Designing a Minibinder Against a Legionella DUF4286 Protein

An exposed tryptophan is the most distinctive feature of this site: a broad aromatic surface, with a glutamate near it and a lysine-glycine loop alongside. The target is a DUF4286 domain-containing protein from Legionella, and the binder is an 82-residue helical minibinder. Every structure and binding outcome described here is computed, not measured.

Target sequence: MIKYEISVEIHPDIFDKYMVWLNTHVGKLLDIEGFLKAEVLTCIETEAVTWKKIKVDYYVKNYLAYQSYLENQAAAMRSEVPDDFKGLYSVERKIYEISEVINH

Starting binder sequence: MSEKEKRKELVEELRKKIEKIEDFFDEKQKKDAEIQLENLKKAKDNDDFKKILKSFKTEFEDADDELKYKIDKAIEEVRKKL

Modelled complex:
């Protein structure tokens, strides 16, 4: 299983609008084959900073499904960001293989 | 030189670097670059300026590798002088 993590920094002027848009956008990614669930994370310990930070973690069934997403859908999905958000957010993307799941 | 005057100088430097590579831009990329250059002029402090530079890189993340390299290089050259 793969975790596809997107770290987003968002200008405060658009944060509320970005979060509303993000909920719809995440739902569209979950309709893509191999995308199993998503978590939208906000930091509990908030700093007095200019831009707000969130993470979006997608759980993807395997690396082939992730590669298929990159080749076939990623550009279209990334182009869905509204024009009025441009210049007011940034993203960093990382992928992880989930080696172990440890439960009680 | 004040921090604000330095930022204005760096915006003009970045604009000139962008102009040298605009032949590789489509119309959307030209529009997006101009929006980002205007946002850099409006930055309230150096931290805000650095975040807008990072957002500029995000706008070109799906460009071909050569264009992305040229943009990343131009942005980094300006960021280092801040």
């Amino acid at each position: 299983m793969i975790k596809y993590e997107i770290s987003v920094e968002i200008h405060p002027d658009i944060f509320d609008k970005y979060m509303v848009w993000l909920n719809t956008h995440v739902g569209k990614l979950l309709d893509i084959e191999g995308f199993l669930k998503a978590e939208v994370l906000t930091c509990i310990e908030t700093e007095a900073v200019t831009w707000k930070k969130i993470k979006v973690d997608y759980y993807v069934k395997n690396y082939l499904a992730y590669q298929s997403y990159l080749e076939n859908q990623a550009a279209a999905m990334r182009s869905e960001v509204p024009d009025d958000f441009k210049g007011l957010y940034s993203v960093e993307r990382k992928i992880y293989e989930i080696s172990e799941v440890i439960n009680h | 030189m004040s921090e604000k005057e330095k930022r204005k100088e760096l915006v003009e430097e970045l604009r000139k670097k962008i102009e040298k590579i605009e032949d590789f831009f489509d119309e959307k990329q030209k529009k997006d670059a101009e929006i980002q250059l205007e946002n850099l002029k409006k930055a309230k402090d150096n931290d805000d300026f650095k975040k807008i530079l990072k957002s500029f890189k995000t706008e070109f993340e799906d460009a071909d590798d050569e264009l992305k390299y040229k943009i990343d290089k131009a942005i980094e050259e300006v960021r280092k002088k801040l």

The tryptophan is target Trp51. In the starting model, binder Lys51 and Ile52 lie against it, and Lys51 also forms a salt bridge with target Glu9. Further along the same binder helix, Ser55 and Thr58 hydrogen-bond to the target's backbone between Gly87 and Val91. Binder Asp32 pairs with target Lys86, while Glu61 and Asp62 pair with target Arg93 and Arg78. This starting design is the first baseline, and each design below is compared with the best so far.

1. The first replacement is serine 55 to aspartate. For binding to the target, it is predicted to be harmful, and the baseline stays. Ser55 sits in the third helix, resting on target Gly87 and hydrogen-bonding to the backbone of Gly87 and Tyr89. The model gives no reliable placement for Asp55, but a larger, charged side chain probably suits this close contact poorly.

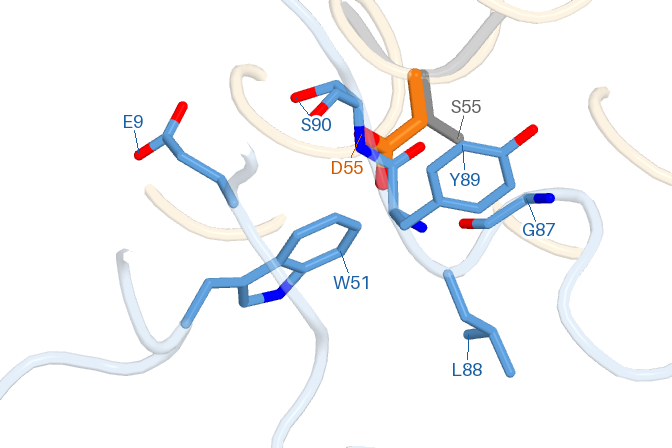
Serine 55 to aspartate, laid onto the earlier design's pose, with the old side chain gray, the new one orange, and target residues including Trp51, Gly87 and Tyr89 blue. In every panel, a dashed line is a polar contact in that particular model; the text counts only contacts that most of the models share.

2. This design combines threonine 58 to serine with glutamate 59 to aspartate. Versus the baseline, the variant is probably the weaker binder, so neither replacement is kept. Thr58 touches target Tyr89 and Ser90 and hydrogen-bonds to the backbone of Val91; Glu59 lies against target Lys86. Serine keeps the hydroxyl but loses a methyl group, which may cost some packing. The new pose is too uncertain to confirm this or to separate the two changes.

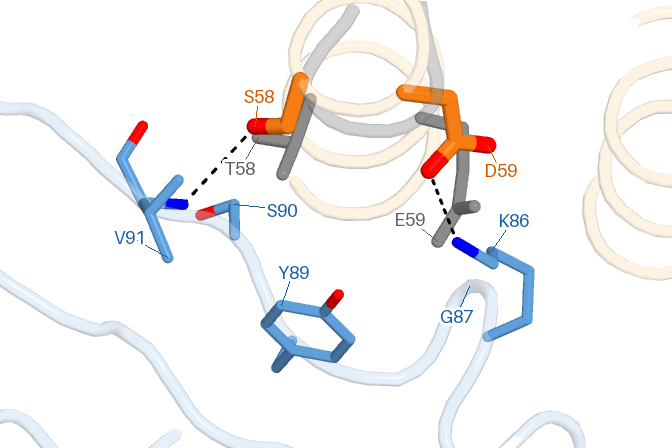
Threonine 58 to serine and glutamate 59 to aspartate, near target Lys86, Gly87, Tyr89, Ser90 and Val91.

3. Next come lysine 51 to glutamate and glutamate 61 to tryptophan. Scored together, they give a predicted loss, and the baseline is unchanged. Lys51 pairs with target Glu9 and covers Trp51; Glu61, in a loop, pairs with target Arg93. Glutamate at 51 would place like charges together, and tryptophan at 61 gives up a charge partner. Both are plausible costs, though the model shows no dependable new contacts.

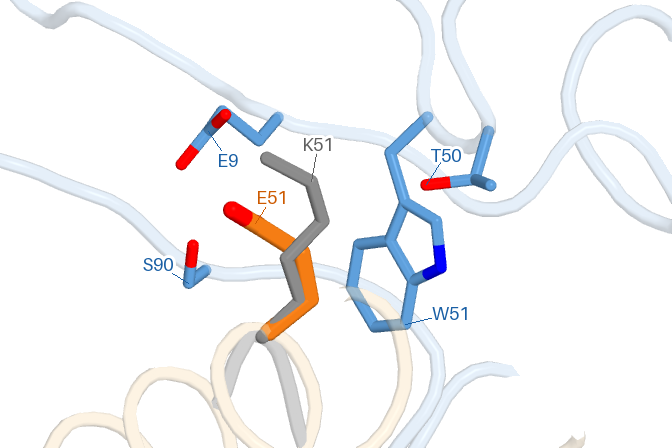
Lysine 51 to glutamate, laid onto the earlier design's pose, near target Glu9, Thr50, Trp51 and Ser90.

4. Lysine 54 to arginine is paired with glutamate 59 to aspartate. In terms of binding the target, the two presumably make the binder on par with the baseline, which is retained. Lys54 bridges target Glu9 and Glu92; Arg54 keeps only the Glu9 salt bridge. Asp59 still touches target Lys86 and now pairs with it. One gain may offset the other loss, since positive charge at 54 and negative charge at 59 are both preserved.

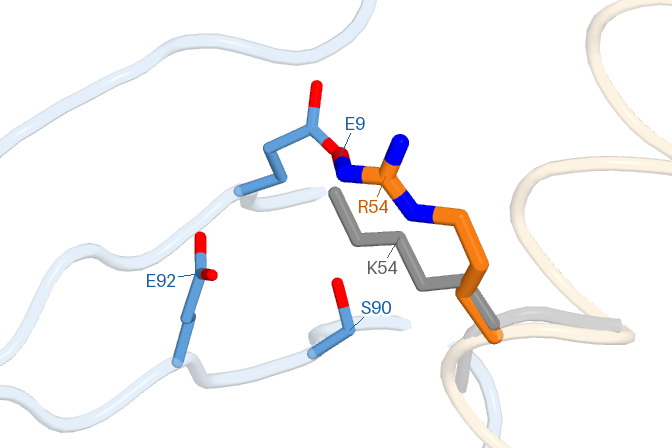
Lysine 54 to arginine, near target Glu9, Ser90 and Glu92.

5. This design carries asparagine 39 to phenylalanine and serine 55 to lysine. What the variant does to predicted binding, relative to the baseline, is reduce it, so both are dropped. Asn39, in the second helix, only grazes target Lys86 and Gly87, whereas Ser55 makes close contact with Gly87 and the neighboring backbone. Lysine is another large, charged side chain at 55, a likely problem, but with no trustworthy pose the share owed to Phe39 is unknown.

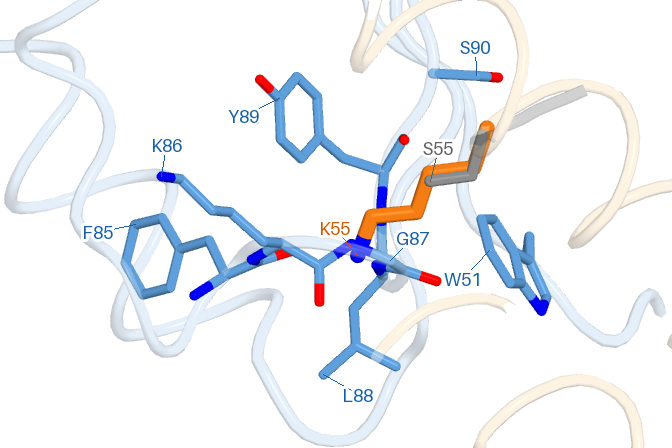
Serine 55 to lysine, laid onto the earlier design's pose, near target residues including Trp51, Lys86, Gly87 and Tyr89.

6. Here lysine 51 to histidine joins isoleucine 52 to threonine. For binding to the target, the pair is predicted to be strongly beneficial, and both replacements enter the baseline. His51 rests against target Glu9 and Trp51, replacing lysine's salt bridge with Glu9. Thr52 makes only light contact with Trp51 and Gly87, where isoleucine had packed more fully. Lys54 also loses its contacts with target Ser90 and Glu92. The contact list therefore does not account for so large a gain; histidine's aromatic ring beside Trp51 may contribute.

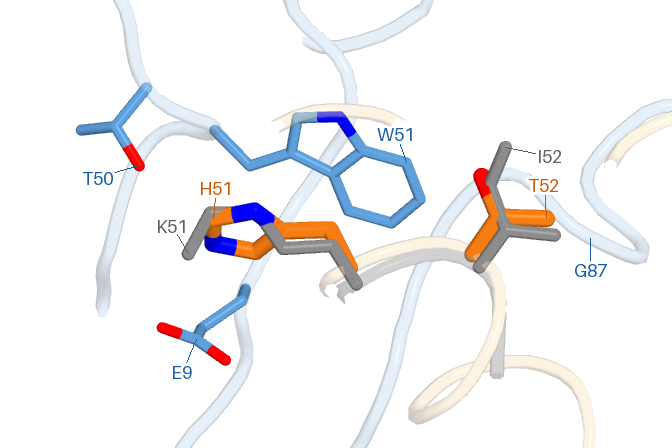
Lysine 51 to histidine and isoleucine 52 to threonine, near target Glu9, Thr50, Trp51 and Gly87.

7. Two second-helix positions change: aspartate 32 to serine and glutamine 36 to isoleucine. Versus the baseline, the variant is probably the stronger binder, and both replacements are carried forward. Ser32 exchanges a salt bridge with target Lys86 for a hydrogen bond. Ile36 packs on target Gly87, which glutamine had only brushed. Nearby, binder Lys31 gains a salt bridge with target Asp83 and Ile35 settles on Lys86. Added nonpolar packing is a likely source of the gain, though the two replacements are not separated.

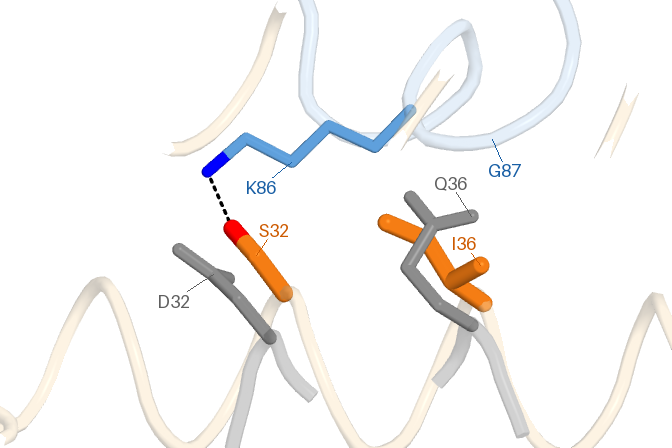
Glutamine 36 to isoleucine and aspartate 32 to serine, near target Lys86 and Gly87.

8. In the loop after the third helix, glutamate 61 becomes methionine and aspartate 62 becomes leucine. Scored as a pair, they yield a predicted loss, and the baseline holds. The acids had formed salt bridges with target Arg93 and Arg78. Met61 and Leu62 still cover these arginines, and Leu62 adds contact with Ala75, but neither offers a negative charge. Losing that pairing probably outweighs the extra nonpolar contact.

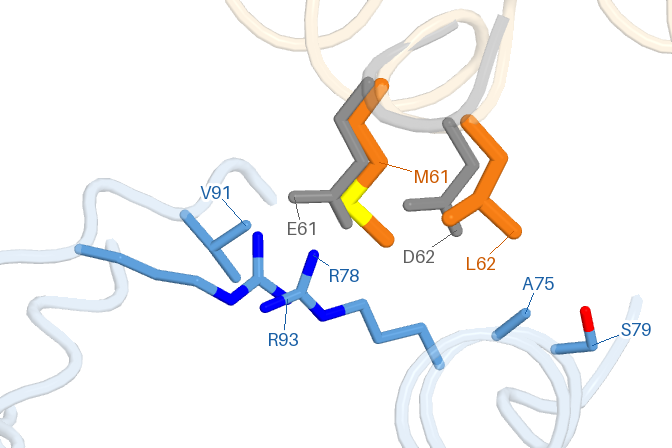
Glutamate 61 to methionine and aspartate 62 to leucine, near target Ala75, Arg78, Ser79, Val91 and Arg93.

9. A single replacement, histidine 51 to leucine, tests the position beside the tryptophan. In terms of binding the target, it presumably makes the binder far inferior to the baseline, so His51 remains. Histidine touches target Glu9 and Trp51 and hydrogen-bonds to Glu9. Leucine keeps the contact with Trp51 but loses Glu9, and binder Asp47 loses its hydrogen bond to target Thr50. Leucine's inability to hydrogen-bond through its side chain likely matters here.

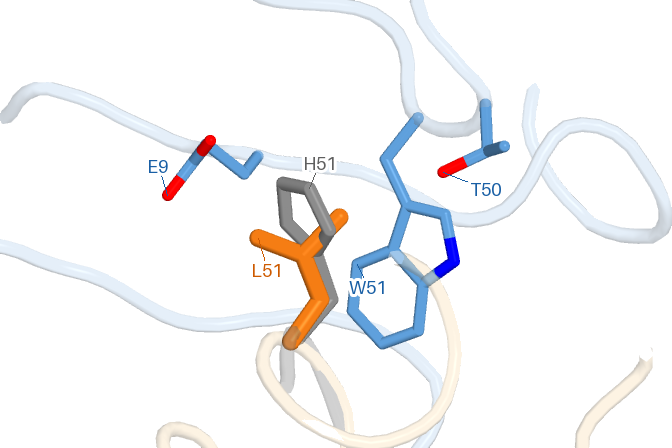
Histidine 51 to leucine, near target Glu9, Thr50 and Trp51.

10. Aspartate 48 to asparagine accompanies lysine 54 to arginine. What the variant does to predicted binding, relative to the baseline, is reduce it, and neither replacement is kept. Asn48 keeps the hydrogen bond to target Trp51 and adds one to His11. Arg54 keeps its salt bridge with Glu9 but loses the one with Glu92, while binder His51 loses its contacts with Glu9. Weakened contact with the target's acids may explain the result, but the two changes remain entangled.

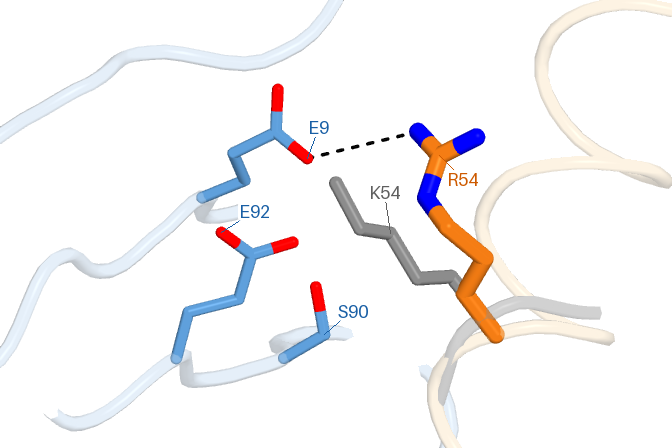
Lysine 54 to arginine, near target Glu9, Ser90 and Glu92.

11. This design pairs isoleucine 35 to valine with glutamate 59 to lysine. For binding to the target, the combination is predicted to be severely harmful, and the baseline stands. Ile35 packs on target Lys86, which the shorter valine only grazes. Lys59 still touches Lys86, but now sets like charge against like. Either change could hurt, and repulsion at 59 is a reasonable suspect.

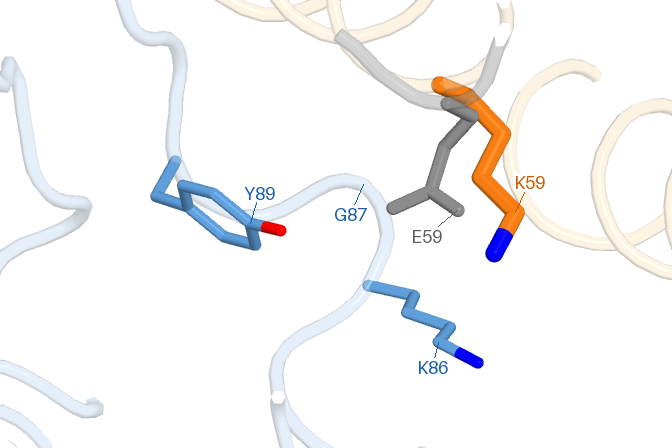
Glutamate 59 to lysine, near target Lys86, Gly87 and Tyr89.

12. Asparagine 39 to leucine is combined with serine 55 to proline. Versus the baseline, the variant is probably a much weaker binder, so both are discarded. Leu39 packs on target Leu88, and Pro55 touches Trp51, Gly87 and Ser90, so direct contact at these positions actually grows. Elsewhere, binder Lys31, Ser32 and Asp47 lose their polar contacts with target Asp83, Lys86 and Thr50. Proline often disturbs helices, which may be the underlying fault.

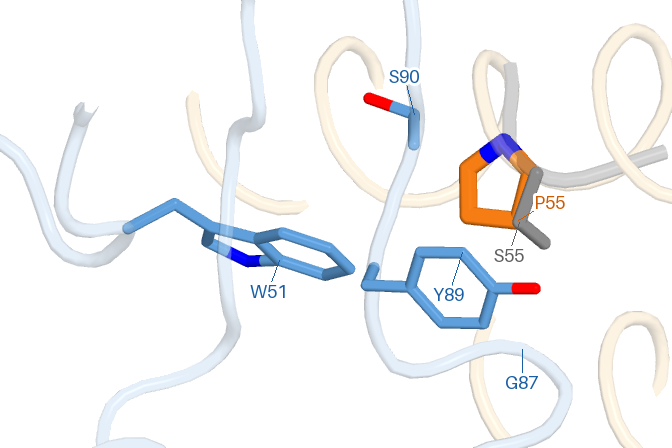
Serine 55 to proline, near target Trp51, Gly87, Tyr89 and Ser90.

13. The replacements are aspartate 47 to leucine and glutamate 59 to tyrosine. Scored together, they give a large predicted loss, leaving the baseline in place. Asp47 hydrogen-bonds to target Thr50, and Glu59 lies against target Lys86. Leucine cannot make the first interaction through its side chain, and tyrosine lacks the acid's negative charge beside Lys86. The model offers no reliable pose, so this remains a chemical argument only.

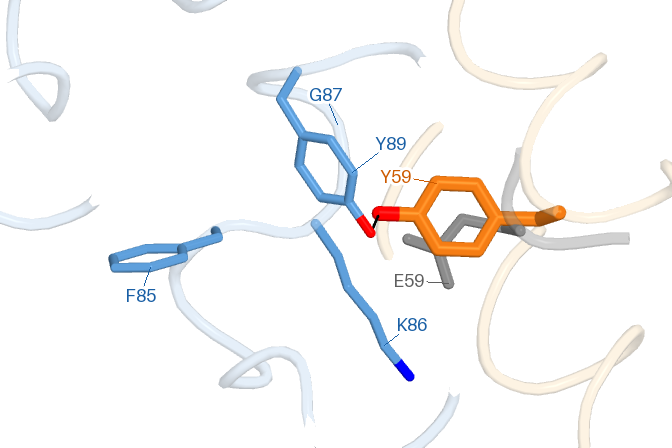
Glutamate 59 to tyrosine, near target Phe85, Lys86, Gly87 and Tyr89.

14. Aspartate 47 to lysine comes with glutamate 59 to aspartate. In terms of binding the target, the pair presumably makes the binder far inferior to the baseline, which is retained. Lys47 has no steady partner on the target, so the hydrogen bond to Thr50 disappears; Asp59 still touches Lys86. Binder His51 also loses Glu9. The loss of Asp47 is the likelier cause, since Asp59 keeps both its charge and its contact.

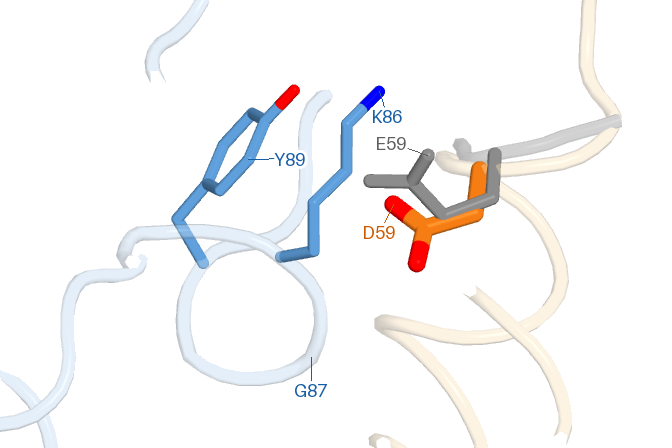
Glutamate 59 to aspartate, near target Lys86, Gly87 and Tyr89.

15. Asparagine 39 to glutamine is made alone. What it does to predicted binding, relative to the baseline, is improve it greatly, and Gln39 is carried forward. Asparagine only skims target Lys86, Gly87 and Leu88; glutamine packs on Gly87 and Leu88. Binder Lys28 and Ile35 also gain contact with target Ser79 and Asp83, and Asp48 gains a hydrogen bond to His11. The longer side chain probably reaches the loop better while staying polar.

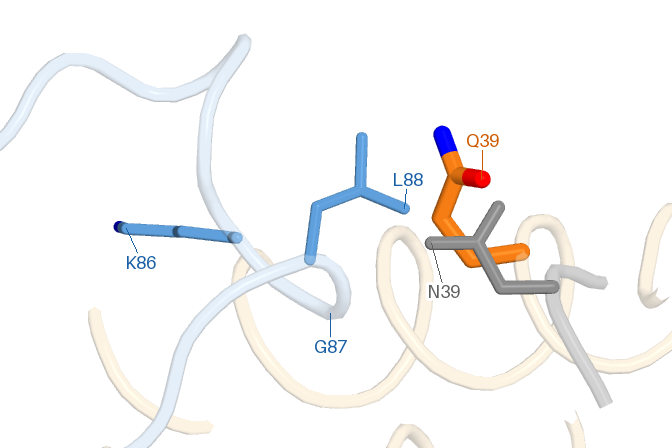
Asparagine 39 to glutamine, near target Lys86, Gly87 and Leu88.

16. Lysine 50 to glutamate is joined by glutamate 59 to isoleucine. For binding to the target, the two are predicted to be harmful, and the baseline is unchanged. Position 50 has no steady target contact before or after. Glu59 touches target Lys86 and hydrogen-bonds to Tyr89; Ile59 keeps only the Lys86 contact. Loss of the acid's polar interactions is a likely reason, although an effect from position 50 cannot be excluded.

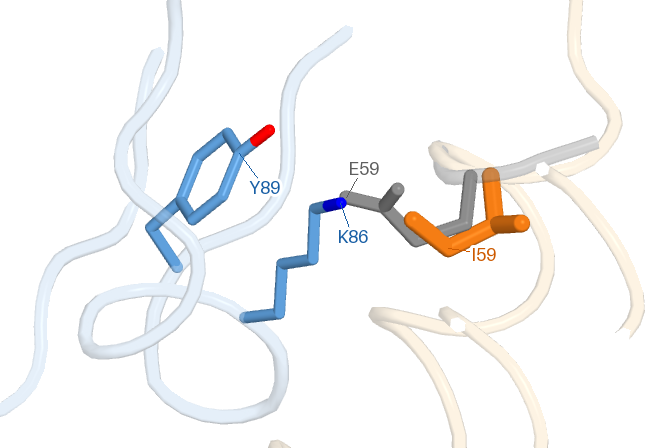
Glutamate 59 to isoleucine, near target Lys86 and Tyr89.

The best design overall is therefore the one with glutamine 39, which also carries Ser32, Ile36, His51 and Thr52. It is predicted to bind far better than the starting design.

Best binder sequence: MSEKEKRKELVEELRKKIEKIEDFFDEKQKKSAEIILEQLKKAKDNDDFKHTLKSFKTEFEDADDELKYKIDKAIEEVRKKL

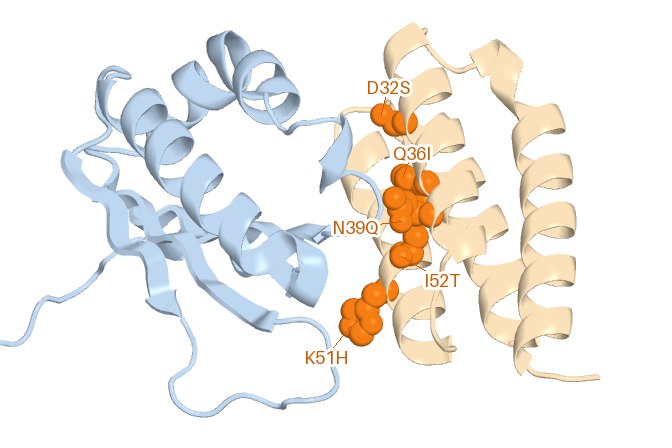
The whole final complex, with the target pale blue, the binder pale orange, and the side chains that differ from the start shown as orange spheres.

What this target wants, as far as the predictions show, is a polar, well-matched third helix supported by a second helix that packs on the Lys86-Leu88 loop. Beside target Trp51, they favor histidine at binder position 51; leucine alone is much worse there. At 39, a longer polar side chain is favored: glutamine helps by itself, while phenylalanine and leucine appear only in losing pairs. At 55, small, neutral serine suits Gly87. Aspartate fails there alone, and lysine and proline fail in company.

Charge matching matters too. The predictions favor acids at 61 and 62 facing target Arg78 and Arg93, and an acid at 59 facing Lys86, where aspartate may sometimes serve. Lysine at 54 reaches both Glu9 and Glu92, which arginine does not manage in either pair tried. Asp47, opposite Thr50, also seems worth keeping, since both pairs that replace it fare much worse. Serine at 32 and isoleucine at 36 help as a pair, their separate shares unknown. The patterns to avoid are like charges facing each other, bulk or proline at 55, and nonpolar replacements that abandon a polar partner, even when they add contact.